Shaping a minibinder against the Salmonella pilin SafD

The binder covers a stretch of strands and adjoining loops on SafD, a pilin structural protein from Salmonella enterica. The strands present a tryptophan, an arginine and several threonines, while the loops add a tyrosine and a histidine. The binder, 91 residues long, lays its first and third helices across this surface.

Target sequence: AEKLQTTLRVGTYFRAGHVPDGMVLAQGWVTYHGSHSGFRVWSDEQKAGNTPTVLLLSGQQDPRHHIQVRLEGEGWQPDTVSGRGAILRTAADNASFSVVVDGNQEVPADTWTLDFKACALAQEDTDNKQGSFLPNSEQQKSVDIVFSS

Starting binder: SAAKELIKWLAEDKALYQKAKDANLPEMEKDLAEAKRLLDEIERLVEEAKREAGDENGDKFSREAIDEIMKVFQRLFEVMDVIQKKLARHQ

Modelled complex:
């Protein structure tokens, strides 16, 4: 049976201090060779909020340290059905996305764990169904984002 | 395209490797050697994938080539994470 492959490429050399909106922290990749209508990526540690693609991460050294990030990439749309993560509608075997700083922020020195899950969406017709069969291809990746003094 | 993205990642990670090497921290010597080995392997696989695709299709790698390259990138990312953490401790 085909399995989804997912990989996160985390950036390096981030310095604590002022960080601008849109600064790329990680790049994600998903691959699925089976029949599918798209990909979904999300994080279970995502804070409930108005925008499904926004994550608020707590620091490993000090849980009161936060960094707000968002999922983005060409063609990726917020998953408004689940309220968590992003969906890309594509038949292509491969897709990529980015995790970026969401809004200008003052970021302390700390380490944040970025947990992602990804799945392939079931083949659907083109009506308003989005292929919500999530667990069949689910995979998880975890990386640490490090900001230094 | 997938091929273009992987080629871009290879170039970027070569640059990151060189920056880490230039920091010249002795405790990273084994990590840097492993990163170099993995980068060389990715480069060979990319060249093989280009040859397999042909001159006019050099940005369309086979499924098998993409999977193989991505497996090596996954190991490279683990090594680069270790390097980054060691560099962060010496700030």
């Amino acid at each position: 049976a085909e399995k989804l492959q997912t990989t996160l490429r985390v950036g390096t050399y981030f310095r604590a201090g002022h960080v601008p909106d849109g600064m790329v922290l990680a790049q994600g990749w998903v691959t699925y060779h089976g029949s599918h209508s798209g990909f979904r990526v999300w994080s279970d540690e995502q804070k409930a909020g108005n925008t499904p693609t926004v994550l608020l991460l707590s620091g490993q050294q000090d849980p009161r340290h936060h960094i707000q990030v968002r999922l983005e990439g060409e063609g990726w749309q917020p998953d408004t059905v689940s309220g968590r993560g992003a969906i890309l509608r594509t038949a292509a075997d491969n897709a990529s996305f980015s995790v970026v700083v969401d809004g200008n922020q003052e970021v302390p020195a700390d380490t944040w764990t970025l947990d992602f899950k990804a799945c392939a969406l079931a083949q659907e017709d083109t009506d308003n169904k989005q292929g919500s069969f999530l667990p069949n291809s689910e995979q998880q990746k975890s990386v640490d984002i490090v900001f230094s003094s | 395209s997938a091929a273009k993205e992987l080629i871009k990642w290879l170039a970027e990670d070569k640059a990151l490797y060189q920056k880490a090497k230039d920091a010249n921290l002795p405790e990273m010597e084994k990590d840097l050697a492993e990163a170099k080995r993995l980068l060389d392997e990715i480069e060979r696989l990319v060249e093989e994938a280009k040859r397999e695709a042909g001159d006019e299709n050099g940005d369309k790698f086979s499924r098998e080539a993409i999977d193989e390259i991505m497996k090596v990138f996954q190991r490279l990312f683990e090594v680069m994470d270790v390097i980054q953490k060691k560099l962060a401790r010496h700030q």

All structures and outcomes here are computed, and none has been confirmed by experiment. Each candidate is made from the parent, the best design so far, and compared with it. Mutations are always in the binder.

Binder Ala20 makes a backbone hydrogen bond with target Tyr13, and Met70 rests against target Thr7 and Trp29. What does Ala20Gly + Met70Phe do to binding? It greatly weakens predicted binding, leaving no reliable docked arrangement. Glycine may loosen the helix, or phenylalanine may crowd the interface.

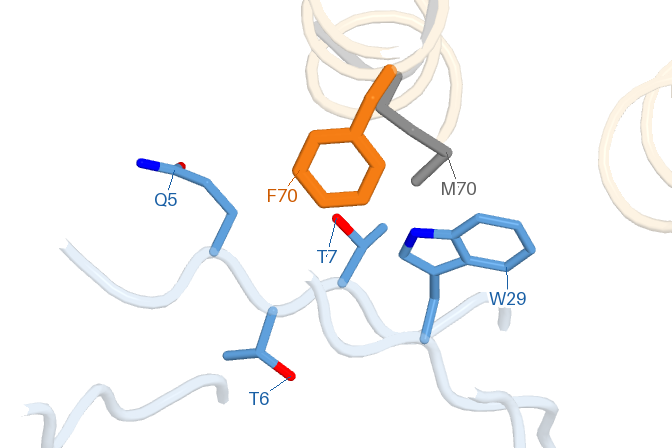
Met70Phe is overlaid on the parent near target Thr7 and Trp29, with the old side chain gray, the new one orange and target residues blue. The close-ups each come from a single predicted structure, whose polar contacts are dashed; the description keeps to bonds found in a majority of the models.

Binder Ala2 touches target Trp29 and Asn94, Asp13 forms a salt bridge with target Arg9, and Arg63 lies against target His33. In which direction does Ala2Gly + Asp13Ser + Arg63Leu push binding? Sharply downward, in the prediction. The binder's placement becomes uncertain, so blaming the lost charge pair is only an inference.

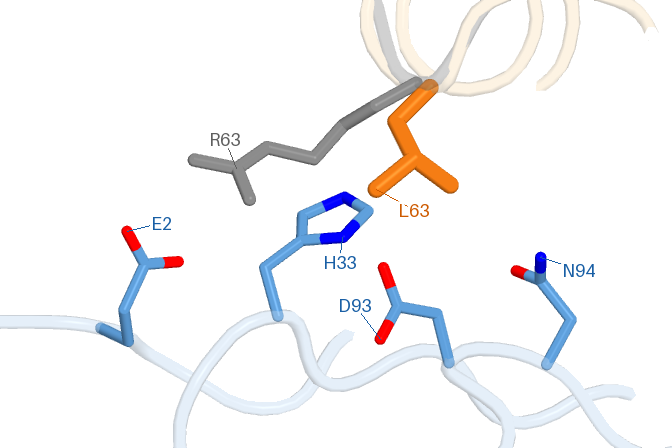
Arg63Leu is overlaid on the parent near target His33, Asp93 and Asn94.

Binder Leu6 contacts target Trp29, Asp81 grazes target Asp144, and Gln84 meets target Thr12. Would Leu6Gln + Asp81Ala + Gln84Ile be expected to raise or lower binding? Lower it, most likely by a lot. No dependable complex emerges, perhaps because polar glutamine covers the tryptophan ring less well than leucine.

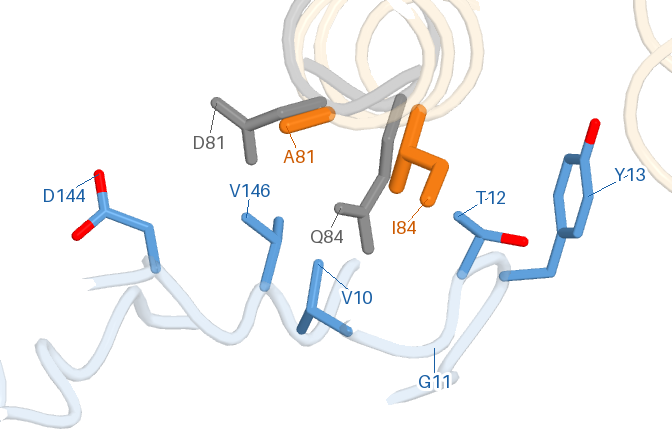
Gln84Ile and Asp81Ala are overlaid on the parent near target Thr12, Tyr13 and Asp144.

Binder Glu5 touches target Trp29 and hydrogen bonds to Ser96, Gln74 hydrogen bonds to target Thr7 and the Thr6 backbone, and Phe77 covers target Thr7, Leu8 and Arg9. Is Glu5Thr + Gln74Asp + Phe77Trp likely to harm binding? No, it is predicted to help greatly, and this candidate becomes the parent.

Thr5 stays against target Trp29, Asp74 only brushes target Thr7, and Trp77 lies on target Thr7 and Arg9. Binder Ile66 gains contact with Trp29 as Ala2 draws away, while binder Trp9 and Glu12 lose their hold on Arg9. The broader ring at 77 may cover the strand better, but the three mutations share the credit.

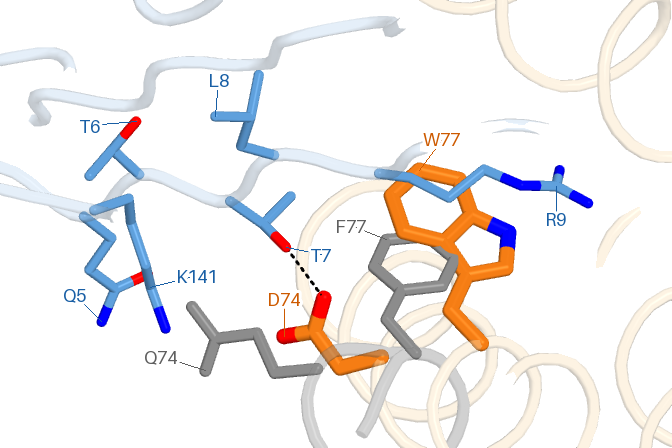
Phe77Trp and Gln74Asp are shown with target Thr7, Leu8, Arg9 and Lys141.

Binder Ala2 now skims target Trp29 and Asn94, Phe73 has no lasting target contact, and Gln84 rests on target Thr12 and Tyr13. Briefly, how does Ala2Asn + Phe73Leu + Gln84Ile affect binding? It severely impairs modelled binding. With no trustworthy placement, there are no contacts to explain why.

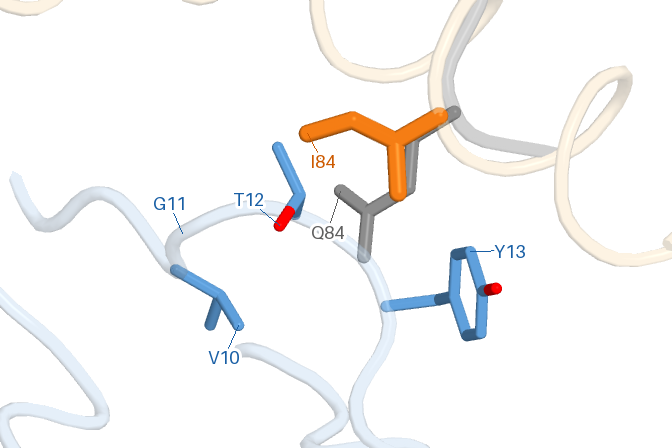
Gln84Ile is overlaid on the parent near target Thr12 and Tyr13.

Binder Ala2 and Ile66 lie by target Trp29, and Trp77 covers target Thr7 and Arg9. Is binding preserved, improved or reduced following Ala2Asn + Ile66Tyr + Trp77Phe? Predicted binding is much reduced, and the binder finds no clear position. Shrinking the ring at 77 or adding bulk at 66 could contribute.

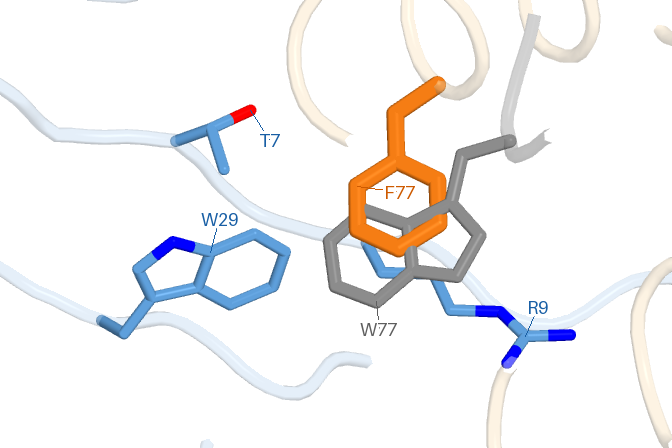
Trp77Phe is shown with target Thr7, Arg9 and Trp29.

Binder Lys8 grazes target Gln27, Arg63 hydrogen bonds to target His33 and pairs with Asp93, and Ile66 leans on target Trp29. What does Lys8Tyr + Arg63Tyr + Ile66Lys do to binding? It greatly weakens computed binding, with no convincing complex. Removing a salt bridge while charging a hydrophobic contact is a plausible cause.

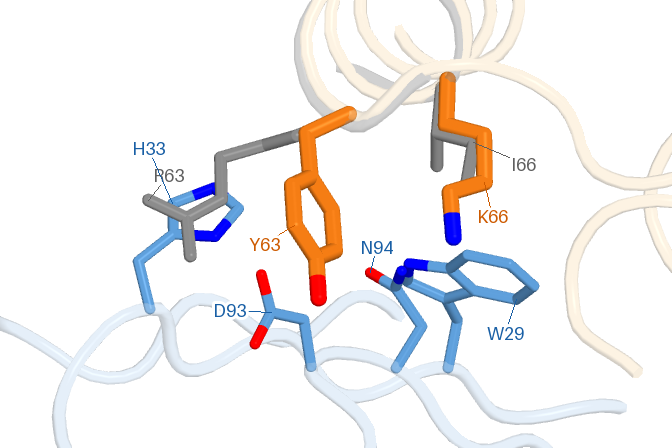
Arg63Tyr and Ile66Lys are overlaid on the parent near target Trp29, His33 and Asp93.

Binder Trp9 sits against target Gln27 and Trp29, Trp77 against target Thr7 and Arg9, and terminal Gln91 has no steady partner. In which direction does Trp9Ile + Trp77Tyr + Gln91Ile push binding? Far downward, by prediction. The docking is unresolved, possibly because both helices give up a large aromatic surface.

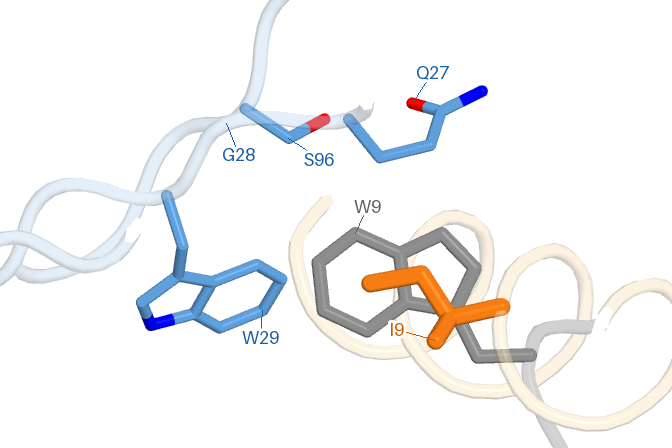
Trp9Ile is shown with target Gln27, Trp29 and Ser96.

Binder Asp13 pairs with target Arg9, Arg63 engages target His33 and Asp93, and Ala88 just reaches target Tyr13. Would Asp13Phe + Arg63Asn + Ala88Phe be expected to raise or lower binding? Lower it, most likely. Phe13 makes no lasting contact, Asn63 hydrogen bonds to target Asp93, and Phe88 meets target Tyr13, Arg15 and Ser148. The added packing apparently fails to repay two lost salt bridges.

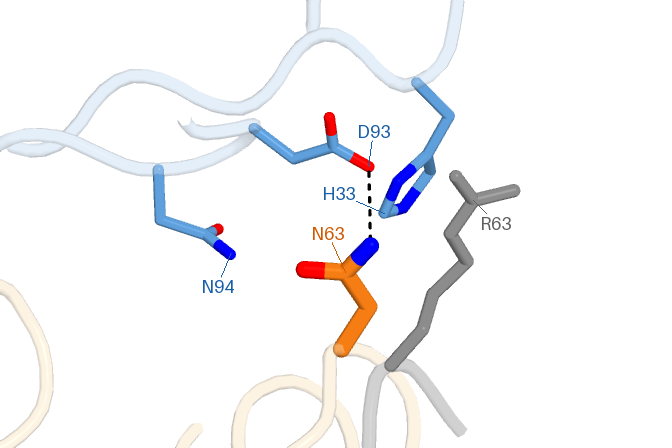
Arg63Asn is shown with target His33, Asp93 and Asn94.

Binder Glu12 brushes target Gln27, Leu16 skims target Arg9 and Thr12, and Gln91 is unengaged. Is Glu12Val + Leu16Val + Gln91Glu likely to harm binding? Yes, the predicted harm is large. Val12 touches target Arg9, Val16 meets target Thr12, and Glu91 grazes target Arg15. These contacts do not explain the loss, though valine's poor fit to helices might.

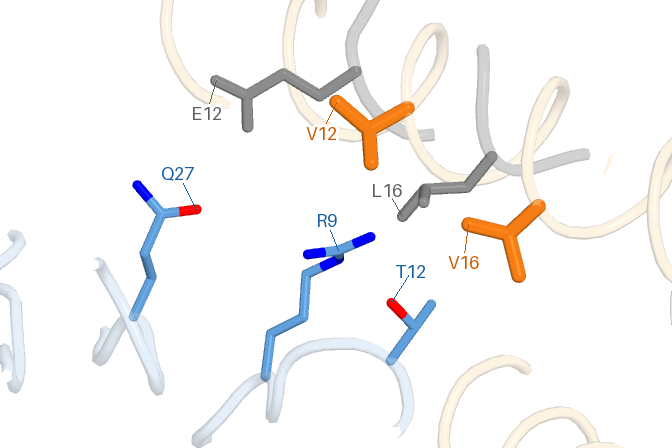
Leu16Val and Glu12Val are shown with target Arg9, Thr12 and Gln27.

Binder Leu6 and Ile66 both press on target Trp29, while Asp13 offsets the charge of target Arg9. In short, how does Leu6Tyr + Asp13Leu + Ile66Met affect binding? It badly impairs predicted binding and leaves the placement in doubt. Leucine cannot form the salt bridge, and tyrosine may be too large beside Trp29.

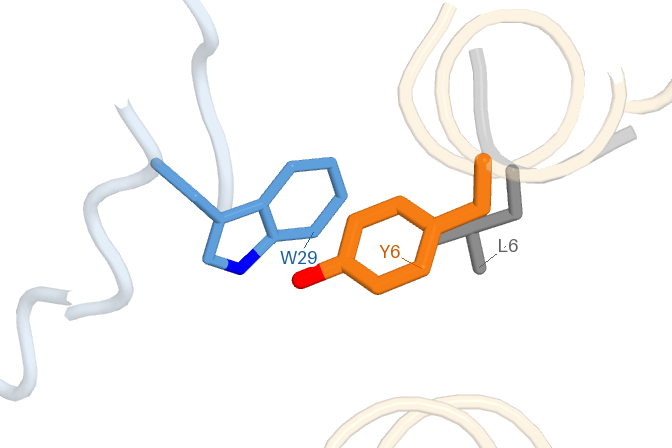
Leu6Tyr is overlaid on the parent near target Trp29.

Binder Lys8 and Asp74 lightly touch target Gln27 and Thr7 respectively, and Ile66 contacts target Trp29. Is binding preserved, improved or reduced following Lys8His + Ile66Asp + Asp74Thr? Modelled binding is greatly reduced, with no reliable docking. Aspartate at 66 may be costly to strip of water beside an aromatic ring.

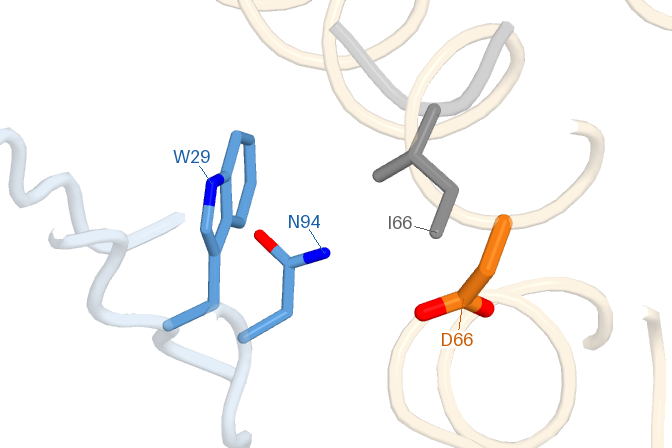
Ile66Asp is shown with target Trp29 and Asn94.

Binder Ala2 sits at the edge of target Trp29 and Asn94, and Trp77 spans target Thr7 and Arg9. What does Ala2Asn + Trp77Phe do to binding? It greatly weakens predicted binding, even with Ile66 retained. Asn2 settles against Trp29 and Asn94, and Phe77 keeps both partners. As in the starting design, binder Trp9 and Glu12 engage Arg9 while Ile66 is off Trp29. This suggests that tryptophan matters at 77, although Asn2 could also be responsible.

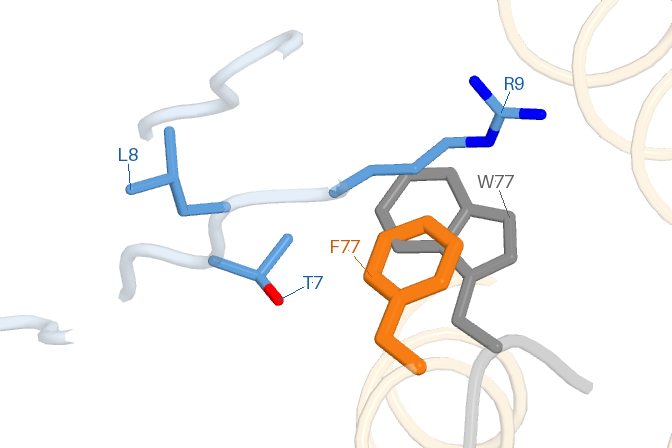
Trp77Phe is shown with target Thr7, Leu8 and Arg9.

Binder Glu12 scarcely reaches target Gln27, and Gln84 lies on target Thr12 and Tyr13. In which direction does Glu12Asp + Gln84Val push binding? Downward, as computed. Asp12 grazes target Arg9 and Val84 keeps both loop contacts. Binder Asp74 gains a salt bridge with target Lys141, but Ile66 leaves target Trp29. These mixed changes offer no clear cause.

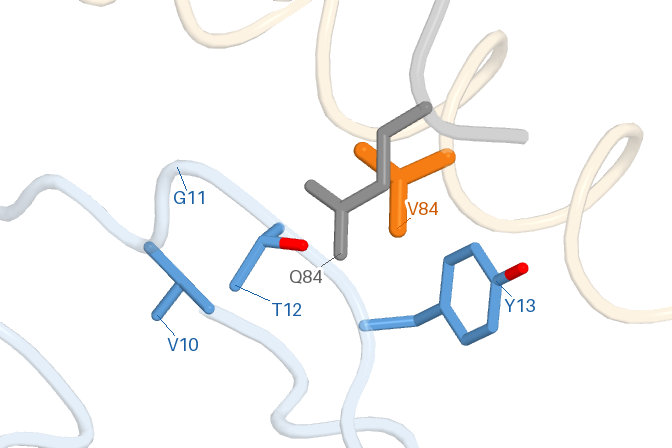
Gln84Val is shown with target Thr12 and Tyr13.

Three binder residues make only glancing contacts: Ala2 with target Trp29 and Asn94, Glu12 with target Gln27, and Asp74 with target Thr7. Would Ala2Val + Glu12Trp + Asp74Asn be expected to raise or lower binding? Lower it, most likely steeply. Val2 closes on Trp29 and Asn94, Trp12 spreads over target Arg9, Gly11 and Gln27, and Asn74 remains marginal. Binder Asp67 loses its hydrogen bond to target His33, so the added bulk may shift the helices.

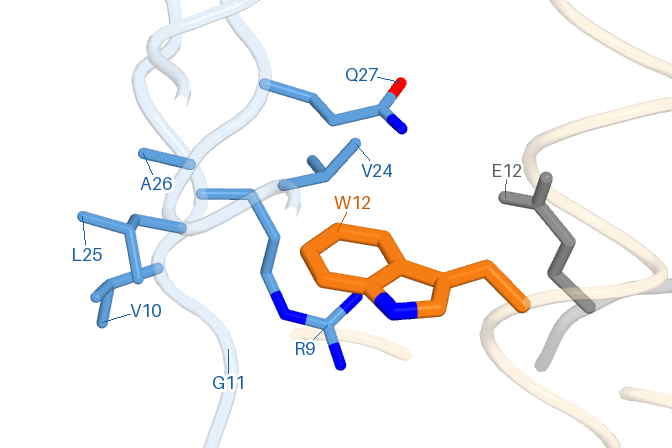
Glu12Trp is shown with target Arg9, Gly11 and Gln27.

Binder Leu16 brushes target Arg9 and Thr12, while Gln84 contacts target Thr12 and Tyr13. Is Leu16Asn + Gln84Ile likely to harm binding? No, it is predicted to help, and both mutations are kept.

Asn16 hydrogen bonds to target Thr12, makes a backbone hydrogen bond with Tyr13 and rests against it. Ile84 keeps both loop contacts and adds target Val146. Binder Ala2 returns to target Trp29, and binder Trp9 and Glu12 to target Arg9. Asparagine plausibly suits the loop's polar groups, and isoleucine the hydrophobic valine nearby. Neither is tested alone, and Ile84 also appears in two much poorer candidates, so its companions seem to matter.

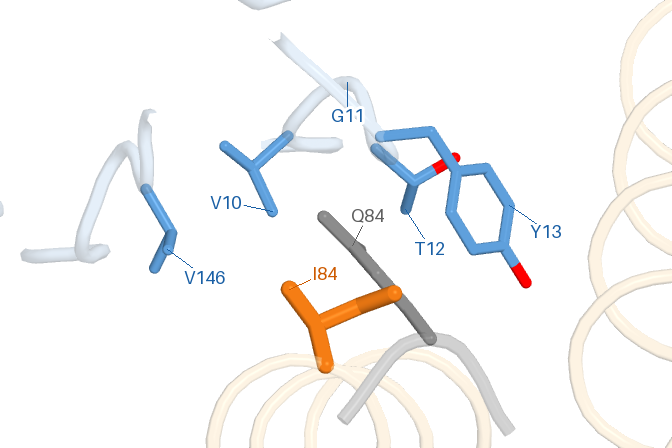
Gln84Ile is shown with target Thr12, Tyr13 and Val146.

The best design overall carries Glu5Thr + Leu16Asn + Gln74Asp + Phe77Trp + Gln84Ile. Its interface is modelled with confidence, and it is predicted to bind far better than the start.

Final binder: SAAKTLIKWLAEDKANYQKAKDANLPEMEKDLAEAKRLLDEIERLVEEAKREAGDENGDKFSREAIDEIMKVFDRLWEVMDVIIKKLARHQ

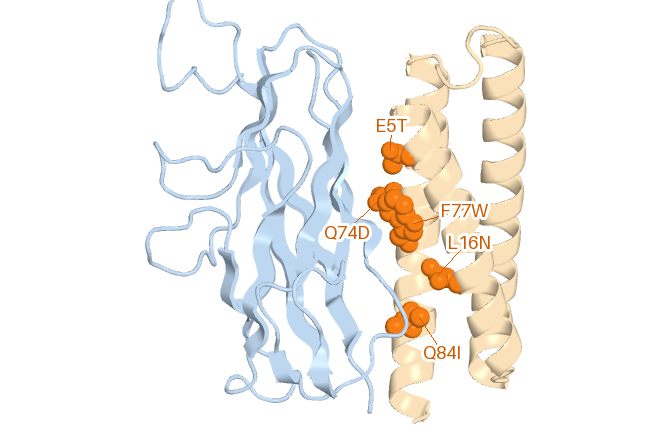
The final complex shows the target in pale blue and the binder in pale orange, with side chains that differ from the start as orange spheres.

The predictions favor a binder that surrounds target Trp29 with small or hydrophobic side chains, here Ala2, Thr5, Leu6, Trp9 and Met70. They favor a broad aromatic at binder position 77, over target Thr7 to Arg9, with acids at 12 and 13 to meet that arginine. At the target's Thr12 and Tyr13 loop, they prefer a short hydrogen bonding side chain at 16 together with isoleucine at 84. Binder Arg63 and Asp67 hold target His33, while binder Arg63, Asp74 and Lys85 pair with target Asp93, Lys141 and Asp144 respectively.

The predictions disfavor candidates that remove Asp13 or Arg63, shrink the tryptophans, replace Leu6 or Ile66, or put glycine or valine into the first helix. Each warning rests on mutations made in groups. Extra contact alone is a poor guide, since bulky rings at 12 or 88 touch more of the target in candidates predicted to bind less well.